# Variants of a minibinder against a HicB-like antitoxin protein

The target is an alphaproteobacterial protein containing a HicB-like antitoxin domain.

Target sequence: MAYYIALIHKEPDSGFGVSFPDVPGVTTVADTLDEAMSEAANALGFAFEDWNGERPAPRTLDALRQDPVFLDLSTDAVVAAVTPAPGMADAA

Starting binder sequence: MSEKNKRLLVLAKKIRDILKEMYKNRKDKKKIEELKEEIREVEKEAKKIKAGNQYSKIVENSINSALKPDGKIYAIFAYSLEDIVKEMEAMQ

Predicted structure:
């Protein structure tokens, strides 16, 4: 099971916002970091449930750190590894 | 590109642009509430489109994210959605 690197951003007056550099447009927001991790896995699994065609290939953290856009976005973020939620993926 | 995906592209562009405006106006609570009402109008249109694919799920996730208070994260979510807009435009 592949994992995707997620970025989690938090401002003083915001929730925890999650984005995936390698899965554009898949985002979520939660009130706590624990919820953000759970919702990130659920959001990724939810998107992949109906994904037509080949899923995006995840890059490793080392590969992402070669990307200047990732370096900029990750500067003030929690960097986490997220696997799509099991109940959202094929169980074959 | 399917007719449903053409409609989803229009909505993704609207959400991206609204998120950019939310970031520009992030300290103006009245403007943020006005922009959230624009997002809710997009949500009404999005609910009419049942495409069963990643773009439908991405539009849904983007709407949910935009409706939460999220200072700098508005820009990050707009940036994430931009890549999907570019991908869908390339399919036209």
């Amino acid at each position: 099971m592949a994992y995707y690197i997620a970025l989690i951003h938090k401002e003083p007056d915001s929730g925890f916002g999650v984005s995936f550099p390698d899965v554009p447009g898949v985002t979520t927001v939660a009130d706590t970091l624990d919820e953000a991790m759970s919702e990130a896995a659920n959001a990724l699994g939810f998107a992949f449930e109906d994904w037509n065609g080949e899923r995006p290939a995840p890059r490793t953290l080392d590969a992402l750190r070669q990307d200047p856009v990732f370096l900029d976005l990750s500067t003030d973020a929690v960097v986490a590894a997220v696997t799509p939620a099991p109940g959202m993926a094929d169980a074959a | 590109m399917s007719e449903k995906n053409k409609r989803l592209l229009v909505l993704a562009k609207k959400i991206r642009d609204i998120l950019k405006e939310m970031y520009k106006n992030r300290k103006d609570k009245k403007k943020i509430e006005e922009l959230k009402e624009e997002i809710r109008e997009v949500e009404k249109e999005a609910k009419k489109i049942k495409a069963g694919n990643q773009y439908s799920k991405i539009v849904e996730n983007s709407i949910n994210s935009a409706l939460k208070p999220d200072g700098k994260i508005y820009a990050i979510f707009a940036y994430s959605l931009e890549d999907i807009v570019k991908e869908m435009e390339a399919m036209q």

All structures here are modeled, and the effects on binding are computed estimates that have not been tested experimentally.

## Asn61→Leu

Asn61, on binder helix 3, only grazes target Gly25, Val26, Thr27 and Ala43. With leucine here, predicted binding is far stronger, and the change is kept. Leu61 rests against target Val26, Ala43 and Phe46, a nonpolar patch that probably suits a hydrocarbon side chain better than a polar amide.

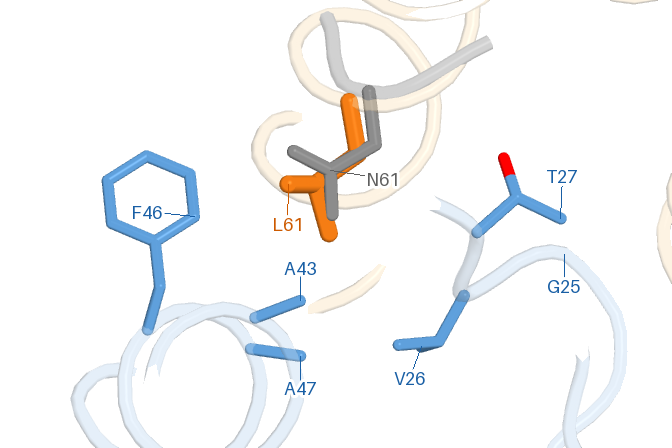
Asn61→Leu, with the old side chain gray, the new one orange, and target residues including Val26, Ala43 and Phe46 blue. Each close-up shows one of several predicted models, with close polar atoms joined by dashes; a bond that most other predictions lack is treated as absent in the text.

## Asp83→Trp

Asp83, on binder helix 4, lies against target Pro24. The tryptophan variant ranks far lower than the best design so far and is dropped. Trp83 meets target Arg59 instead, suggesting that the bulky ring does not fit beside Pro24 and shifts the binder.

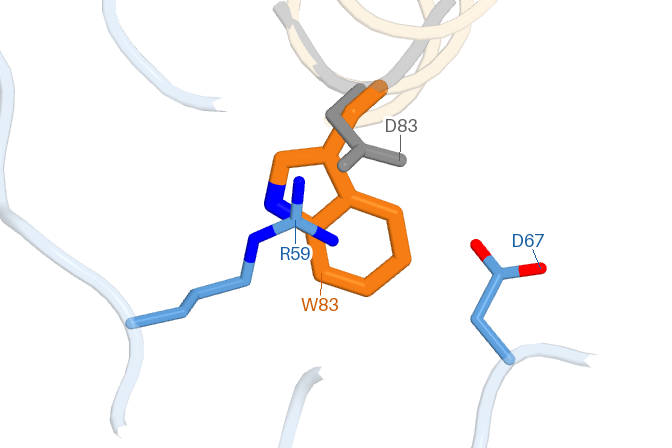
Asp83→Trp near target Arg59 and Asp67, with the earlier binder superimposed on the new pose.

## Leu61→Val and Asp70→Lys

Binder Leu61 contacts target Val26, Ala43 and Phe46, while Asp70, in a binder loop, skims target Ser14. Changing both leaves the ranking about level, and neither change is retained. Val61 trades target Ala43 for Thr27, and Lys70 hydrogen-bonds with target Asp13 and Ser14. Both changes may be neutral, or their effects may cancel.

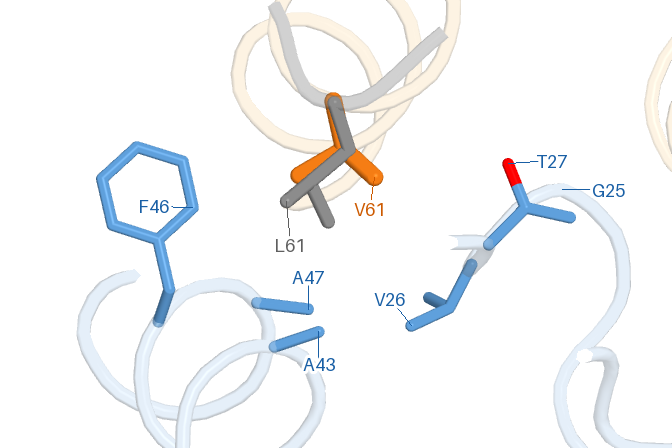
Leu61→Val among target Val26, Thr27, Ala43 and Phe46.

## Lys57→Leu

Lys57, on binder helix 3, lies along target Phe46, Ala47 and Asp50, hydrogen-bonds to the Phe46 backbone and forms salt bridges with Glu49 and Asp50. Leucine is computed to be highly unfavorable, so lysine stays. The variant cannot be placed reliably on the target, plausibly because leucine offers neither a charge nor a side-chain hydrogen bond.

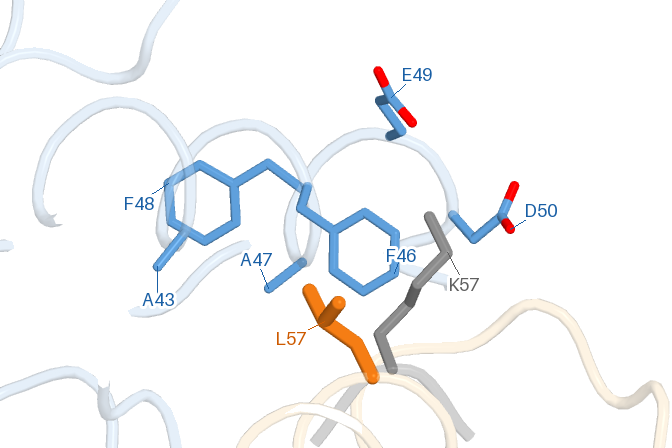
Lys57→Leu, overlaid on the earlier design's pose, beside target Phe46, Glu49 and Asp50.

## Phe77→Gly

Phe77, on binder helix 4, covers target Gly17, Thr27 and Val29. By the model, the glycine variant is much less likely to bind, and it is set aside. Gly77 hardly reaches Thr27, and binder Ser80 loses its backbone hydrogen bond with target Gly25. Binder Ile73 now touches Thr27 but apparently cannot replace the missing ring.

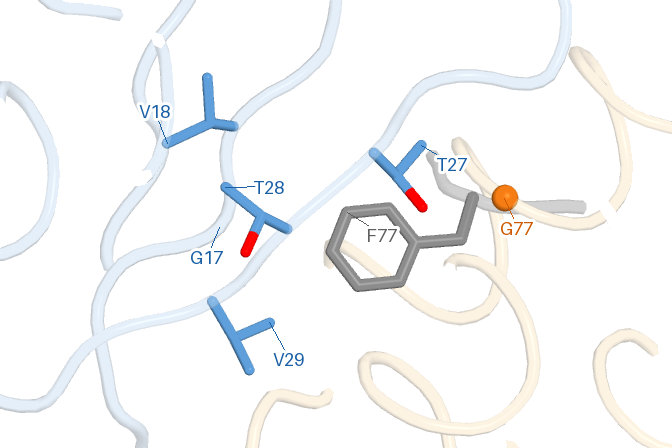
Phe77→Gly opposite target Gly17, Thr27 and Val29.

## Ser62→Leu

Ser62, on binder helix 3, makes only marginal contact with target Gly25 and Thr27. Leucine ranks far worse and is not adopted. No dependable bound structure emerges, so the cause is uncertain, but there may be room here only for a small side chain.

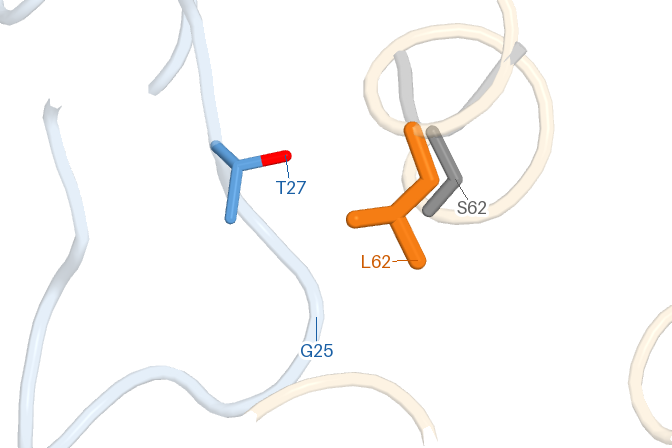
Ser62→Leu, overlaid on the earlier design's pose, near target Gly25 and Thr27.

## Leu61→Phe

Binder Leu61 sits against target Val26, Ala43 and Phe46. Predicted binding is much weaker with phenylalanine, and leucine remains. The ring keeps those partners and adds Ala47, but binder Lys57, Ile58 and Ser65 lose contacts with target Ala47, Trp51 and the Thr27 backbone, respectively. The larger residue probably pushes its helix away from the target.

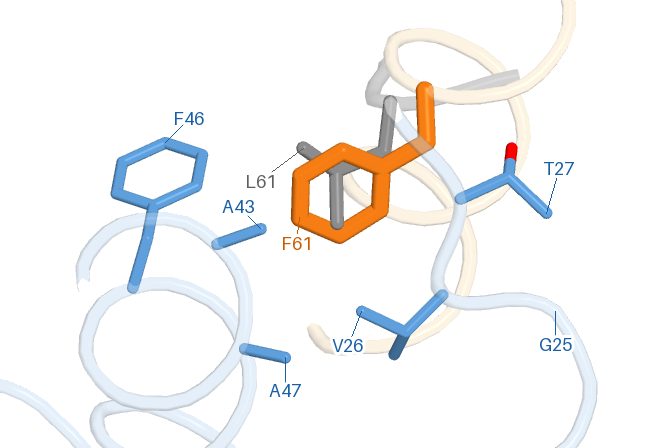
Leu61→Phe among target Val26, Ala43, Phe46 and Ala47.

## Gly52→Asp, Lys57→Gln and Glu60→Ala

Binder loop residue Gly52 brushes target Asp50 and Asn52. On binder helix 3, Lys57 pairs with target Glu49 and Asp50, and Glu60 leans on target Phe46. Together the changes rank far lower and are discarded. Gln57 hydrogen-bonds to Phe46 and Asp50 but forms no salt bridges, Ala60 scarcely reaches Phe46, and Asp52 stays peripheral. Lost charge pairing, lost packing and a new acid near Asp50 could each contribute.

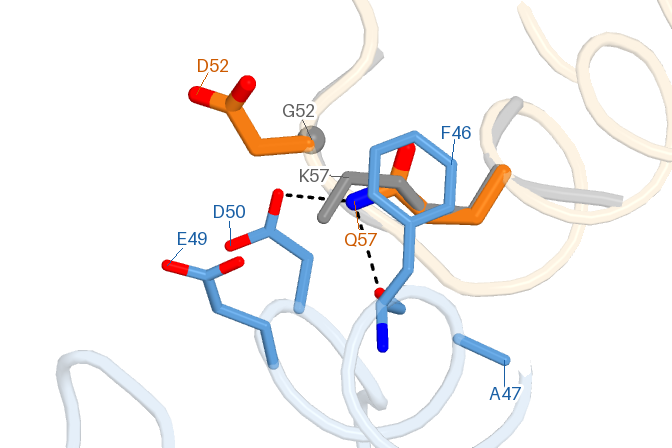
Lys57→Gln and Gly52→Asp with target Phe46, Glu49 and Asp50.

## Ile73→Leu

Ile73, on binder helix 4, touches target Ser14 and Gly17. Leucine leaves predicted binding essentially unchanged, and the best design so far keeps isoleucine. Leu73 retains Gly17 and exchanges Ser14 for target His9, which suggests some tolerance for differently shaped aliphatic side chains.

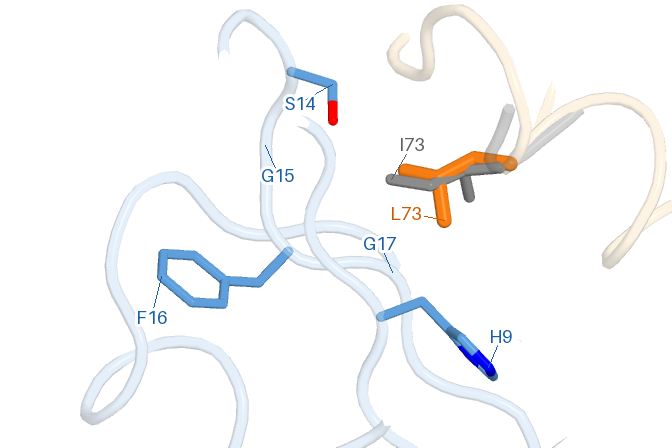
Ile73→Leu near target His9, Ser14 and Gly17.

## Ile76→Val

Ile76, on binder helix 4, rests on target His9. The valine variant ranks lower and is not kept. Val76 still meets His9, and the backbone of binder Lys72 gains a hydrogen bond to target Glu11, so the contacts do not explain the decline. The shorter side chain may simply bury less surface.

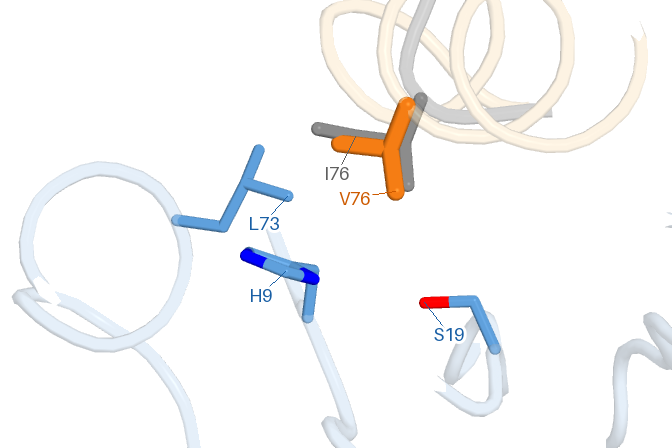
Ile76→Val with target His9, Ser19 and Leu73.

## Lys57→Ile

Binder Lys57 bonds to the backbone of target Phe46 and to the acidic Glu49 and Asp50. Isoleucine makes predicted binding far weaker and is rejected. It still touches target Phe46 and Ala47, but the polar bonds vanish and binder Leu61 loses Phe46. Nonpolar contact alone again seems insufficient here.

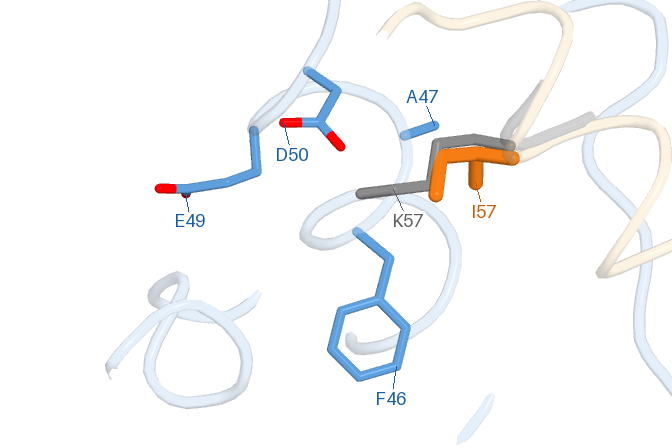
Lys57→Ile beside target Phe46, Ala47, Glu49 and Asp50.

## Lys72→Gly, Ile73→Ser and Ile76→Gly

On binder helix 4, Lys72 contacts target Glu11, Ile73 contacts target Ser14 and Gly17, and Ile76 contacts target His9. The combination is computed to be very unfavorable and is dropped. The model finds no trustworthy placement for this variant. The small replacements probably remove packing surface, and the glycines may destabilize the helix, but the effects cannot be separated.

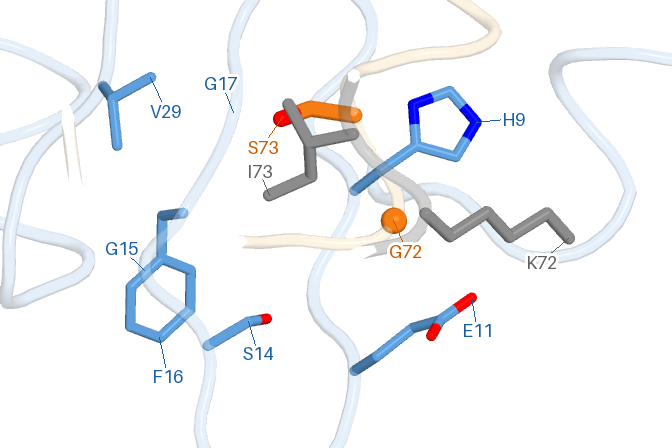
Ile73→Ser and Lys72→Gly with target His9, Glu11, Ser14 and Gly17.

## Lys57→Arg and Asp83→Gln

Binder Lys57 forms salt bridges with target Glu49 and Asp50, and binder Asp83 adjoins target Pro24. This variant ranks higher and becomes the best design so far. Arg57 preserves the salt bridges and the bond to the target Phe46 backbone, while Gln83 stays on Pro24. The contacts change too little to explain the gain or assign it to either change.

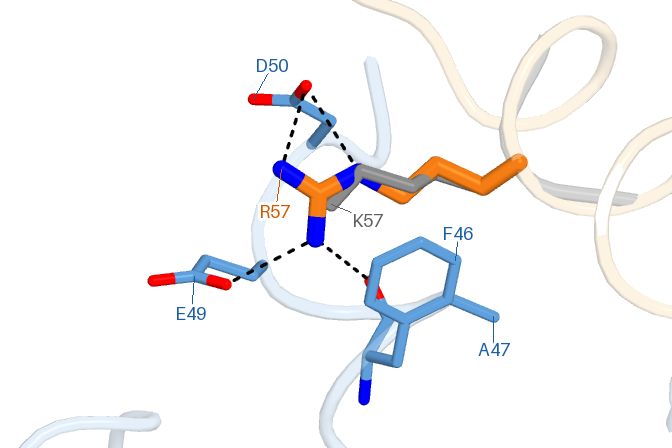
Lys57→Arg facing target Phe46, Glu49 and Asp50.

## Gln54→Phe

Gln54, on binder helix 3, lies against target Trp51 and hydrogen-bonds with the backbone at target Asp50 and Asn52. Phenylalanine ranks much worse, so glutamine is retained. The ring reaches target Val23, Ala47, Phe48 and Trp51, but the hydrogen bonds disappear. Binder Arg57 and Ile58 also lose packing against target Asp50 and Trp51, respectively. The added nonpolar contact apparently cannot repay these losses.

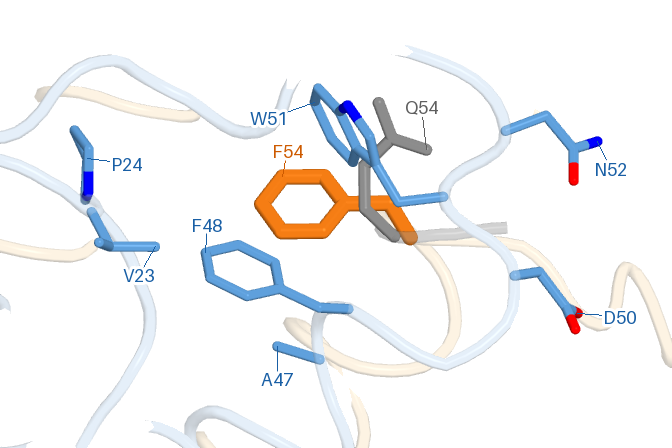
Gln54→Phe among target Val23, Phe48, Trp51 and Asn52.

## Asp70→Ser

Binder loop residue Asp70 only just reaches target Ser14. With serine, the design is more likely to bind, by the model, and the change is carried forward. Ser70 hydrogen-bonds with target Asp13 and Ser14. Binder Lys72 gains a salt bridge to target Asp76, and binder Ser65 and Ile73 settle against target Thr27 and Lys10. Removing a negative charge near target Glu11 and Asp13 may help, although Lys70 brought no net gain alongside Val61.

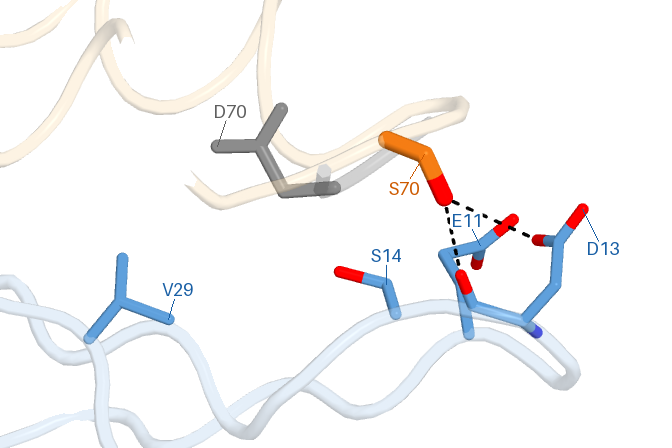
Asp70→Ser near target Glu11, Asp13 and Ser14.

## Lys72→Tyr, Ser80→Thr and Leu81→Tyr

On binder helix 4, Lys72 touches target Glu11 and pairs with target Asp76, Ser80 hydrogen-bonds to target Gly25, and Leu81 grazes that glycine. Predicted binding is weaker with these changes, and none is kept. Thr80 preserves the hydrogen bonds and Tyr81 rests on Gly25, but Tyr72 lacks the salt bridge and binder Leu61 loses target Val26. Either loss may outweigh the new packing.

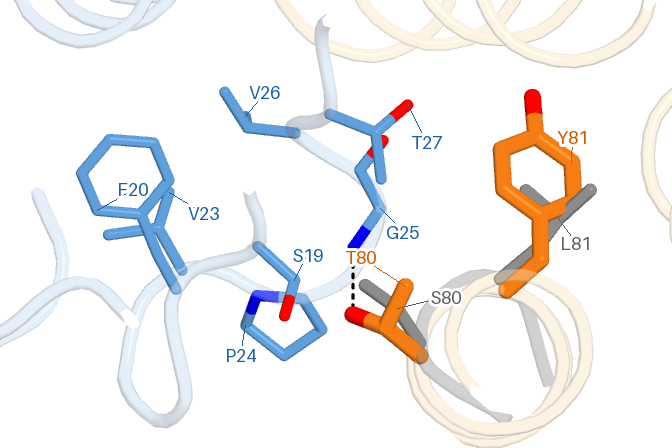
Ser80→Thr and Leu81→Tyr with target Pro24, Gly25 and Val26.

## Arg57→Lys, Pro69→Ala and Ile84→Val

Binder Arg57 pairs with target Glu49 and Asp50, binder loop residue Pro69 touches target Val29, and Ile84, on binder helix 4, meets target Pro24. The variant ranks better, and all three changes are kept. Lys57 maintains the salt bridges and Val84 stays on Pro24, while Ala69 largely withdraws from Val29 and binder Ser70 loses its bond to target Asp13. These contacts do not account for the improvement, and no single change can be credited.

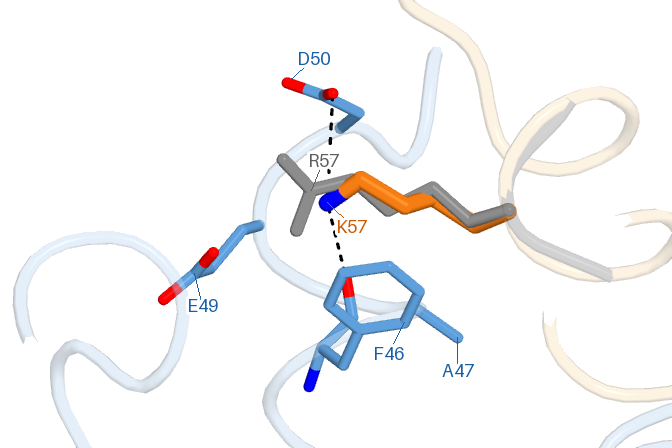
Arg57→Lys beside target Phe46, Glu49 and Asp50.

## The design with Asn61→Leu, Pro69→Ala, Asp70→Ser, Asp83→Gln and Ile84→Val

This last variant is the best overall. It ranks far higher than the starting design, and its interface is predicted with confidence.

Final binder sequence: MSEKNKRLLVLAKKIRDILKEMYKNRKDKKKIEELKEEIREVEKEAKKIKAGNQYSKIVELSINSALKASGKIYAIFAYSLEQVVKEMEAMQ

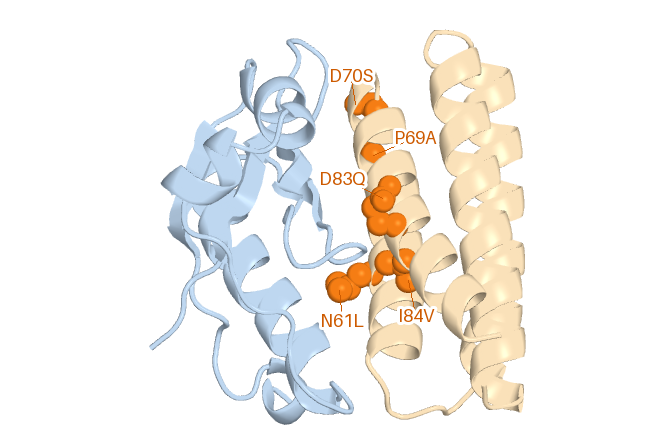
The final complex, with the target pale blue, the binder pale orange, and side chains that differ from the start as orange spheres.

On binder helix 3, the predictions favor a medium-sized aliphatic residue at position 61, against target Val26, Ala43 and Phe46, over a polar amide or an aromatic ring. They favor lysine or arginine at 57, facing target Glu49 and Asp50, along with a hydrogen-bonding glutamine at 54 and a small serine at 62.

On binder helix 4, they favor phenylalanine at 77 over target Gly17, Thr27 and Val29, isoleucine or leucine at 73, and isoleucine at 76 against target His9. Lys72 near target Asp76 and Gln83 on target Pro24 are supported only by combined changes. In the preceding binder loop, serine is preferred to aspartate at 70.

The predictions disfavor removing the positive charge at binder position 57, stripping the nonpolar face of helix 4, and placing bulky side chains at 54, 61, 62 or 83, even where these reach more of the target.